Side-chain requirements for a minibinder against a DUF1905 domain-containing protein

The exposed strands of this DUF1905 domain-containing protein from Pseudomonadota posed a problem of mixed chemistry. Acidic and basic side chains lay among aromatic and aliphatic ones, so a binder had to cover nonpolar surface without leaving buried charges unpaired. Single replacements in an 82-residue minibinder were examined at this site, each against the best design so far. Every structure and binding outcome described here was computed rather than measured.

Target sequence: MTHPAPEHWAIDAGDADVALLDVPPAEARARRFEIDVRFVVRCPDRLAEAWHALTVELDGKRHWQRRIPTSNPGQTDSLDYHCRVEVPAGAPLRIRALAQAHGARRLQLRIDAEEA

Starting binder sequence: MDFRFKNEKVRFQGKIVTALEFLKEAFLSGLIDKIEDEKEYILKQKLYRRLREADERGDREGFEIFLEAFAEFTEKVIKELQ

A model of the two together, with the target as the first chain:
Amino acid sequence: MTHPAPEHWAIDAGDADVALLDVPPAEARARRFEIDVRFVVRCPDRLAEAWHALTVELDGKRHWQRRIPTSNPGQTDSLDYHCRVEVPAGAPLRIRALAQAHGARRLQLRIDAEEA
Amino acid sequence: MDFRFKNEKVRFQGKIVTALEFLKEAFLSGLIDKIEDEKEYILKQKLYRRLREADERGDREGFEIFLEAFAEFTEKVIKELQ
């Protein structure tokens, strides 16, 4: 008997400052998702007070936020967030990521939710 | 965490585990994303970025180097949080 493959939901918002991933409900089962949020910036050749920040919300309730100095002149830098979330049967999951950069250019904001 | 080198081995907490096992323990337990010290958090981001970049370019040697460094760093963080 073939079991359905685990779910994988993703959005790559490119250089946008907001990404929203809406995972629809599964009526018959609880699900556990491993969430990976990636924010990538292009660093200037000479760093002067550059920073980047990432905020992650789950179902509008959970807040994680971090701001770090941008380092890695002339290349890229990143800020990543990982967590595990339990989703009851019949419940959706909404993941919202907000990205900010100062003195560096946004390149990628991506959300992955992989069923464990 | 879909890595080309996910099955590479690393010593972590006295055991040999795969890169995937280590990364799931490090990140999905919530431990190393709760680091409050700015210098340590920046180091975590740098190690993870280097590891990911090595994987993306297919650089097994680089991946192993950063995997070992990341595991060692994670052990130090765990000690500090106890």

The first variant, Q45->R, altered a glutamine in the binder's second helix that rested on target L79 and hydrogen-bonded to D80. Upon this replacement, the complex was predicted to form far less readily. No reliable binding arrangement emerged, perhaps because the longer, cationic side chain fitted poorly against the strand.

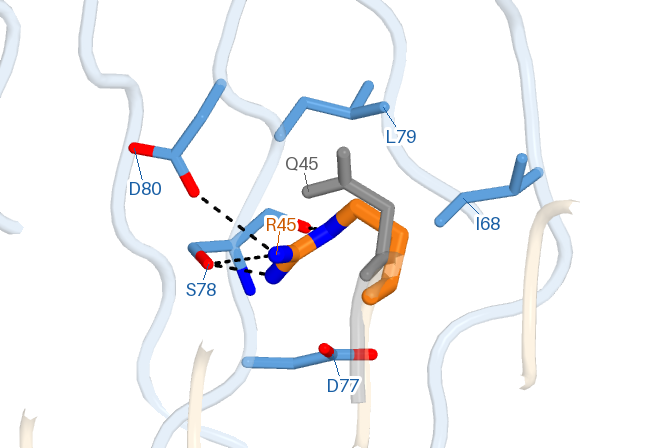
Q45->R near target D77, L79 and D80, with the old side chain in gray, the new in orange and target residues in blue. Each close-up shows one of several predicted models, with close polar atoms joined by dashes; some don't hold up in repeat predictions, and the text doesn't count them.

K46->R changed the next binder residue, which had no stable contact. The prediction suggested no real difference in affinity. Arginine only grazed target P69 and S71, apparently adding little.

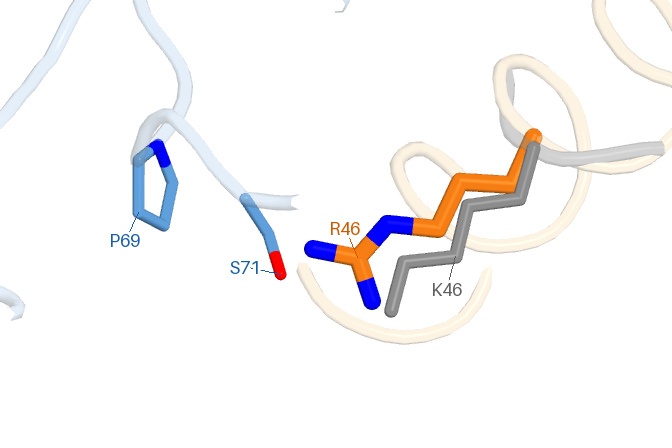
K46->R beside target P69 and S71.

In the first helix, L28->Y replaced a leucine lying against target E34, C83 and R84. This variant's affinity was estimated to be far higher than that of the starting design, and it was carried forward. Tyrosine kept those contacts, reached target H82 and hydrogen-bonded to D36, suggesting that a broad ring covered the patch better.

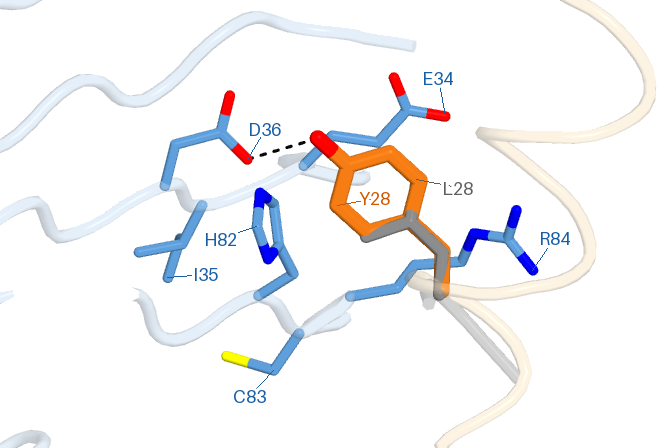
L28->Y among target E34, D36, H82, C83 and R84.

Y28->F then removed the hydroxyl that bonded to target D36. The modelled complex formed about as readily. Phenylalanine retained the packing without the hydrogen bond, so the ring probably supplied most of the earlier gain. Tyrosine stayed in the design.

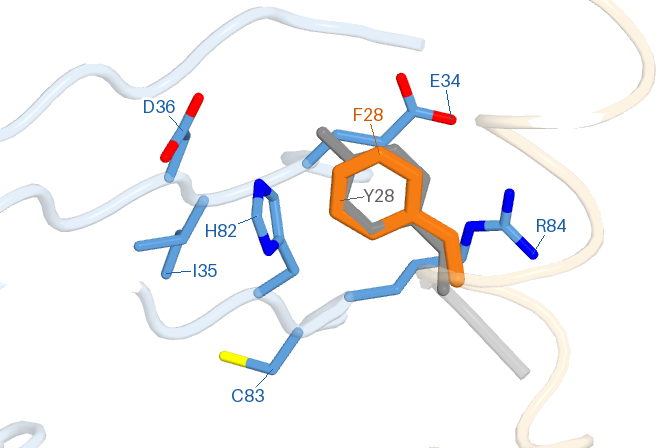
Y28->F among target E34, D36, H82 and R84.

R52->L replaced a second-helix arginine that formed a salt bridge with target D80 while lying against the like-charged R38. Predicted affinity was essentially unchanged. Leucine merely brushed R38, and relief of repulsion may have offset the lost ion pair.

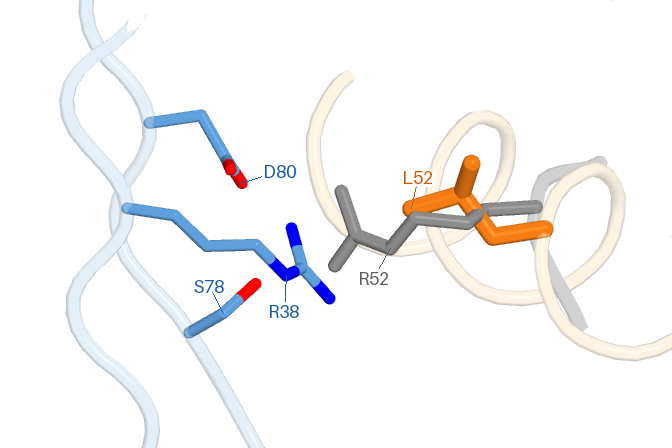
R52->L near target R38, S78 and D80.

F27->H exchanged the first-helix ring that rested on target H82. Affinity was estimated to be far lower than that of the best design so far. Histidine still met H82, but binder K24 and Y28 lost their contacts with target E34, including a salt bridge. The more polar ring may have unsettled this helix, despite contacts gained along the second.

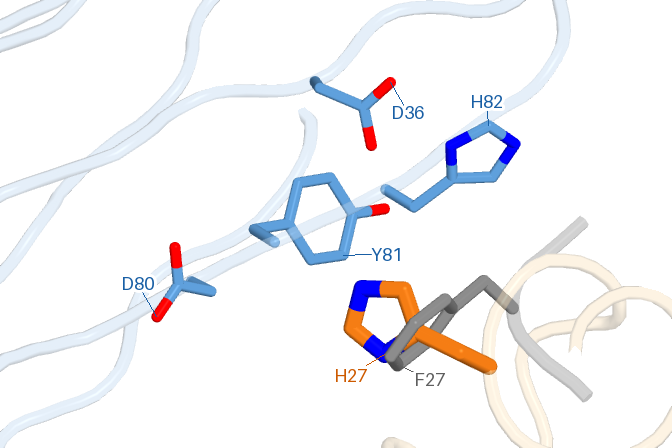
F27->H near target D36, Y81 and H82.

R49->A shortened a second-helix residue that touched target N72 and paired with D77. With alanine there, the complex was expected to form about as readily. It scarcely reached target S78, while binder Q45 and K46 gained hydrogen bonds. The salt bridge thus seemed dispensable or easily compensated.

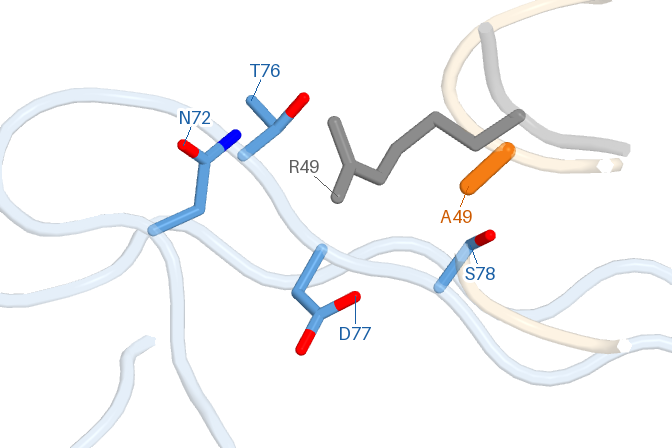
R49->A near target N72, D77 and S78.

In the loop between the helices, I35->Q changed a residue whose backbone hydrogen-bonded to target R66. The calculation pointed to a loss in affinity. Glutamine held no persistent contact, and binder I42 parted from target P69. Since the original bond came from the backbone, isoleucine probably helped by shaping the loop.

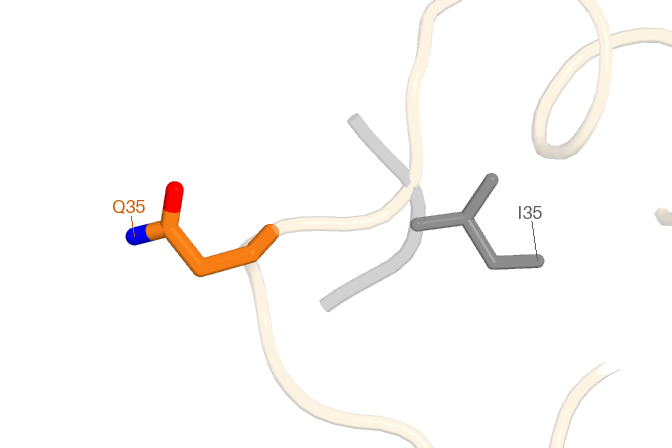
I35->Q, with the old binder superimposed on the new pose and no target residue near enough to draw.

I32->F enlarged another loop residue, one without a lasting target contact. Estimated affinity rose above that of the best design so far, and F32 was retained alongside Y28. The ring only skimmed target R66, but binder D33 gained hydrogen bonds to target W64 and, through its backbone, R66. The benefit was plausibly indirect, arising from a better-seated loop.

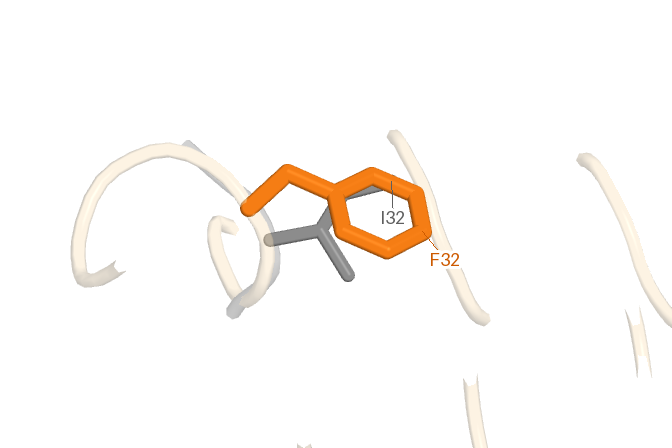
I32->F, with no target residue near enough to draw.

F27->L placed an aliphatic side chain where phenylalanine lay on target H82. Upon this replacement, the complex was predicted to form more readily, and L27 was carried forward. Leucine preserved that contact, while binder Y28 packed against target D36, and binder D33 and K44 bonded to target Y81 and the D80 backbone, respectively. Some other contacts lapsed. Taken with the histidine variant, this suggested that nonpolar character mattered more here than a ring.

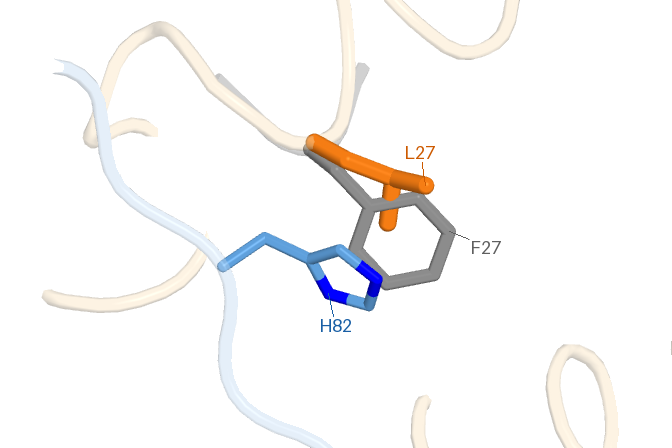
F27->L beside target H82.

Q45->R was tried in this new background, where glutamine lay against target L79 and D80 and bonded to the D80 backbone. The model indicated a loss in affinity. Arginine instead reached target I68 and formed a salt bridge with D77, while binder D33 and K44 lost hydrogen bonds. The new ion pair apparently could not repay the lost fit along the strand.

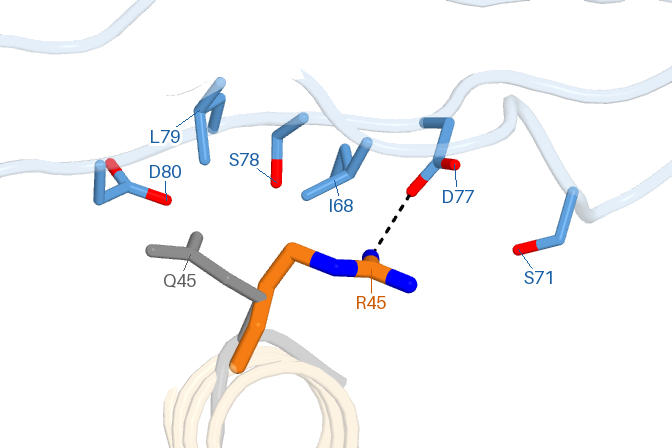
Q45->R among target I68, D77, L79 and D80.

Q45->E gave the same strand-contacting position an acid of glutamine's size. Its estimated affinity was close to that of the best design so far. Glutamate kept the packing with target L79 and the modelled bond to the D80 backbone, despite the neighbouring like charge. Shape therefore seemed more important than neutrality.

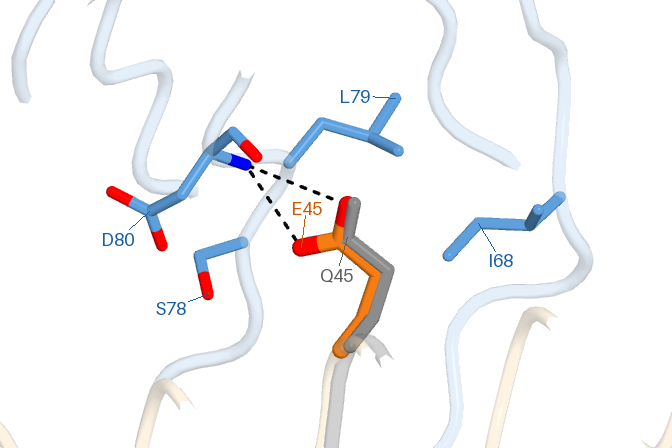
Q45->E near target S78, L79 and D80.

I35->T put a smaller, polar, branched residue at the loop position whose backbone bonded to target R66. The computed complex formed less readily. Threonine kept that bond, but binder D33 lost its hold on target R66 and Y81, although it gained a bond to W64. As with glutamine, the loop may have missed isoleucine's hydrophobic bulk.

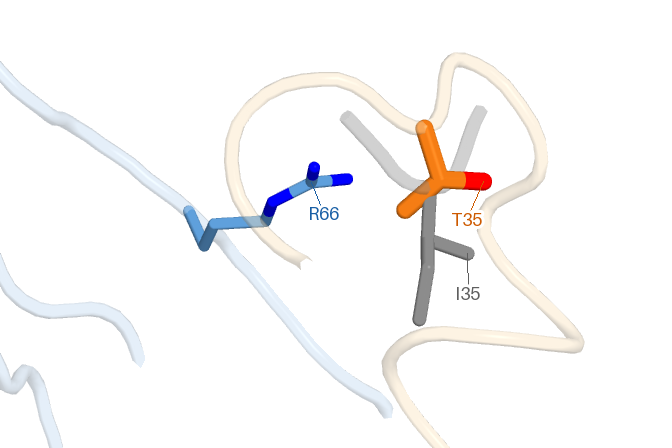
I35->T beside target R66.

D33->M replaced the loop aspartate, which touched and hydrogen-bonded to target Y81 and bonded through its backbone to R66. A loss in affinity was predicted. Methionine lay against target W64 and Y81 but made neither bond, suggesting that nonpolar packing was a poor substitute for these directional interactions.

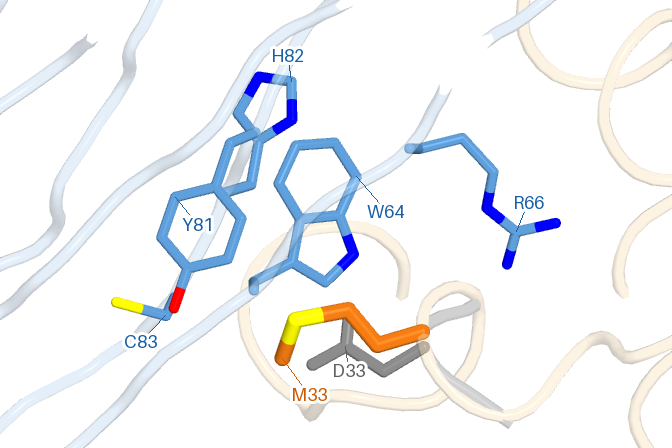
D33->M among target W64, R66 and Y81.

I42->V trimmed a second-helix side chain that sat on target I68 and P69. The variant's affinity was estimated to be near that of the best design so far. Valine reached both residues, so the extra carbon appeared unnecessary.

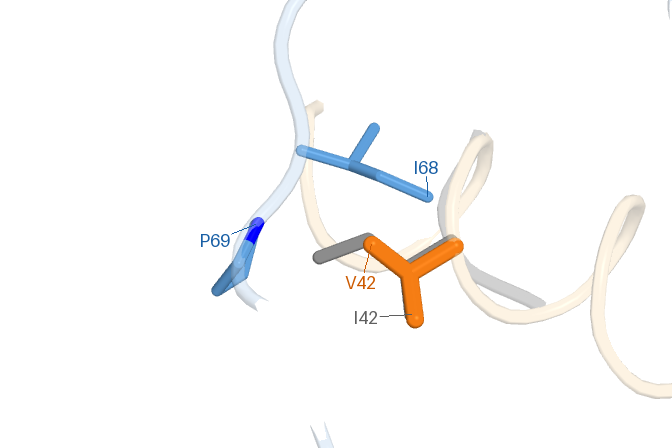
I42->V beside target I68 and P69.

K44->E reversed the charge of a second-helix residue bonded to the backbone of target D80. After the reversal, the complex was expected to form about as readily. Glutamate found no regular partner, implying that the lysine's bond contributed little.

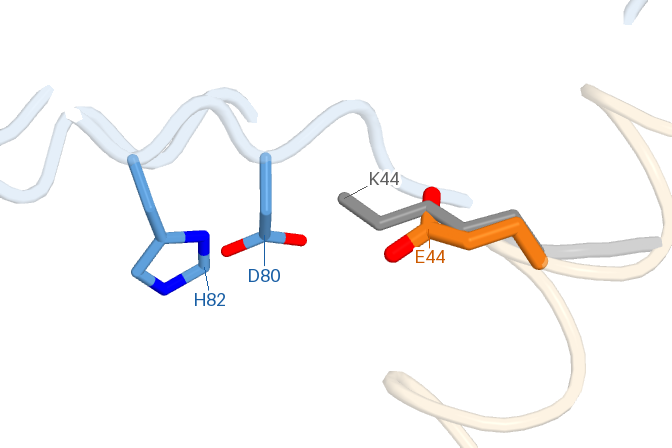
K44->E near target D80 and H82.

S29->D introduced an acid at a first-helix position that had no consistent target contact. The calculation suggested no real change in affinity. Aspartate formed a salt bridge with target R84, but binder D33 lost contact with target Y81. These changes may have cancelled, and ion pairs exposed to water often yield little.

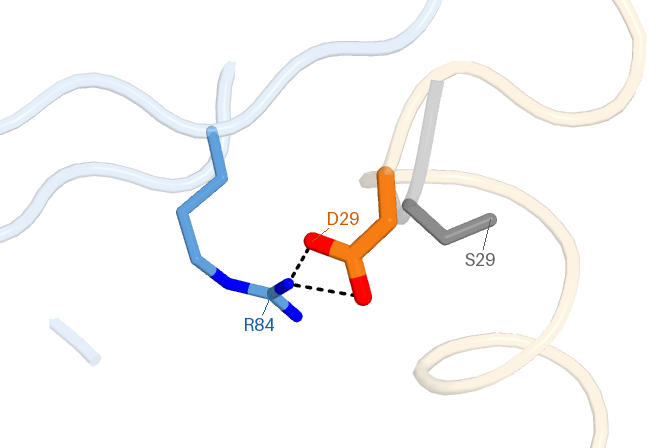
S29->D beside target R84.

Y41->E removed a second-helix ring that spanned target W64, R66 and I68. Estimated affinity remained close to that of the best design so far. Glutamate lay along R66 and paired with its charge, possibly compensating for the lost aromatic packing.

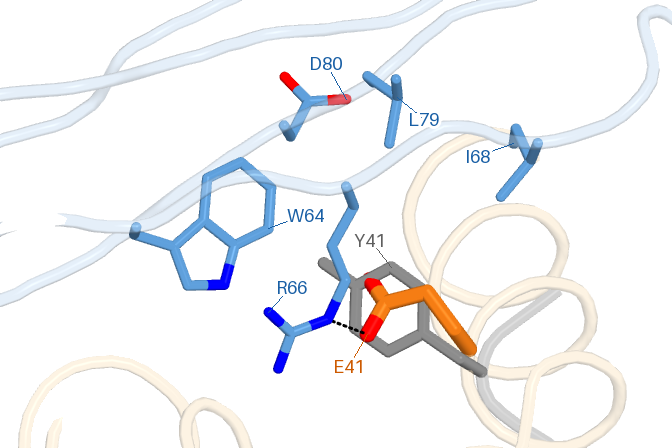
Y41->E among target W64, R66 and I68.

K44->Y put a ring in place of the lysine bonded to the target D80 backbone. The modelled complex formed about as readily. Tyrosine made only glancing contact with target D80 and H82, consistent with a peripheral position.

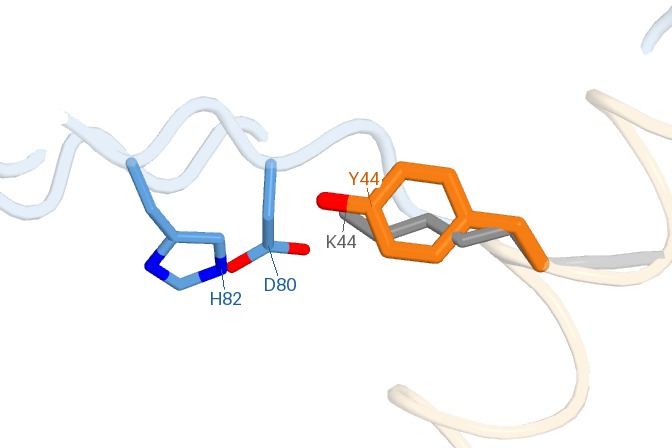
K44->Y near target D80 and H82.

The best design overall combined L28->Y, I32->F and F27->L. It was predicted to bind far better than the starting design, and its interface was modelled with confidence.

Final binder sequence: MDFRFKNEKVRFQGKIVTALEFLKEALYSGLFDKIEDEKEYILKQKLYRRLREADERGDREGFEIFLEAFAEFTEKVIKELQ

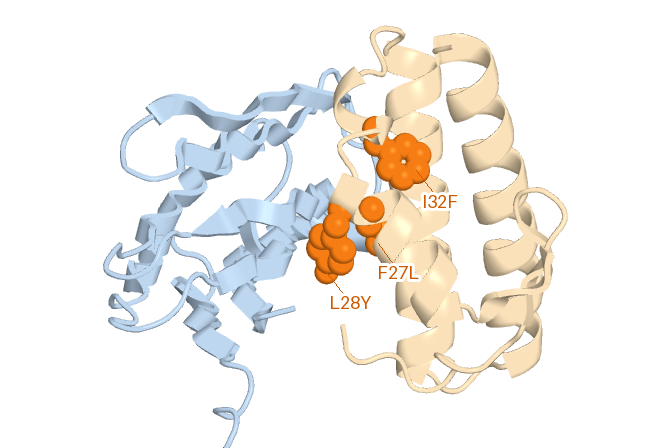
The final complex, with the target in pale blue, the binder in pale orange and side chains that differ from the start as orange spheres.

For this target, the predictions favored an aromatic ring at binder position 28, covering target E34, H82, C83 and R84, beside a nonpolar residue at 27, preferably leucine, on H82. In the binder loop they favored phenylalanine at 32, aspartate at 33 and isoleucine at 35, which together appeared to position hydrogen bonds to target R66 and Y81. Binder position 45 called for a side chain of glutamine's size against target L79 and D80.

The replacements to avoid, by the same predictions, were histidine at 27, methionine at 33, polar residues at 35 and arginine at 45. Binder positions 29, 41, 42, 44, 46, 49 and 52 tolerated the single replacements tried. Despite the site's many charges, predicted binding seemed to depend more on side-chain fit and loop geometry than on added salt bridges.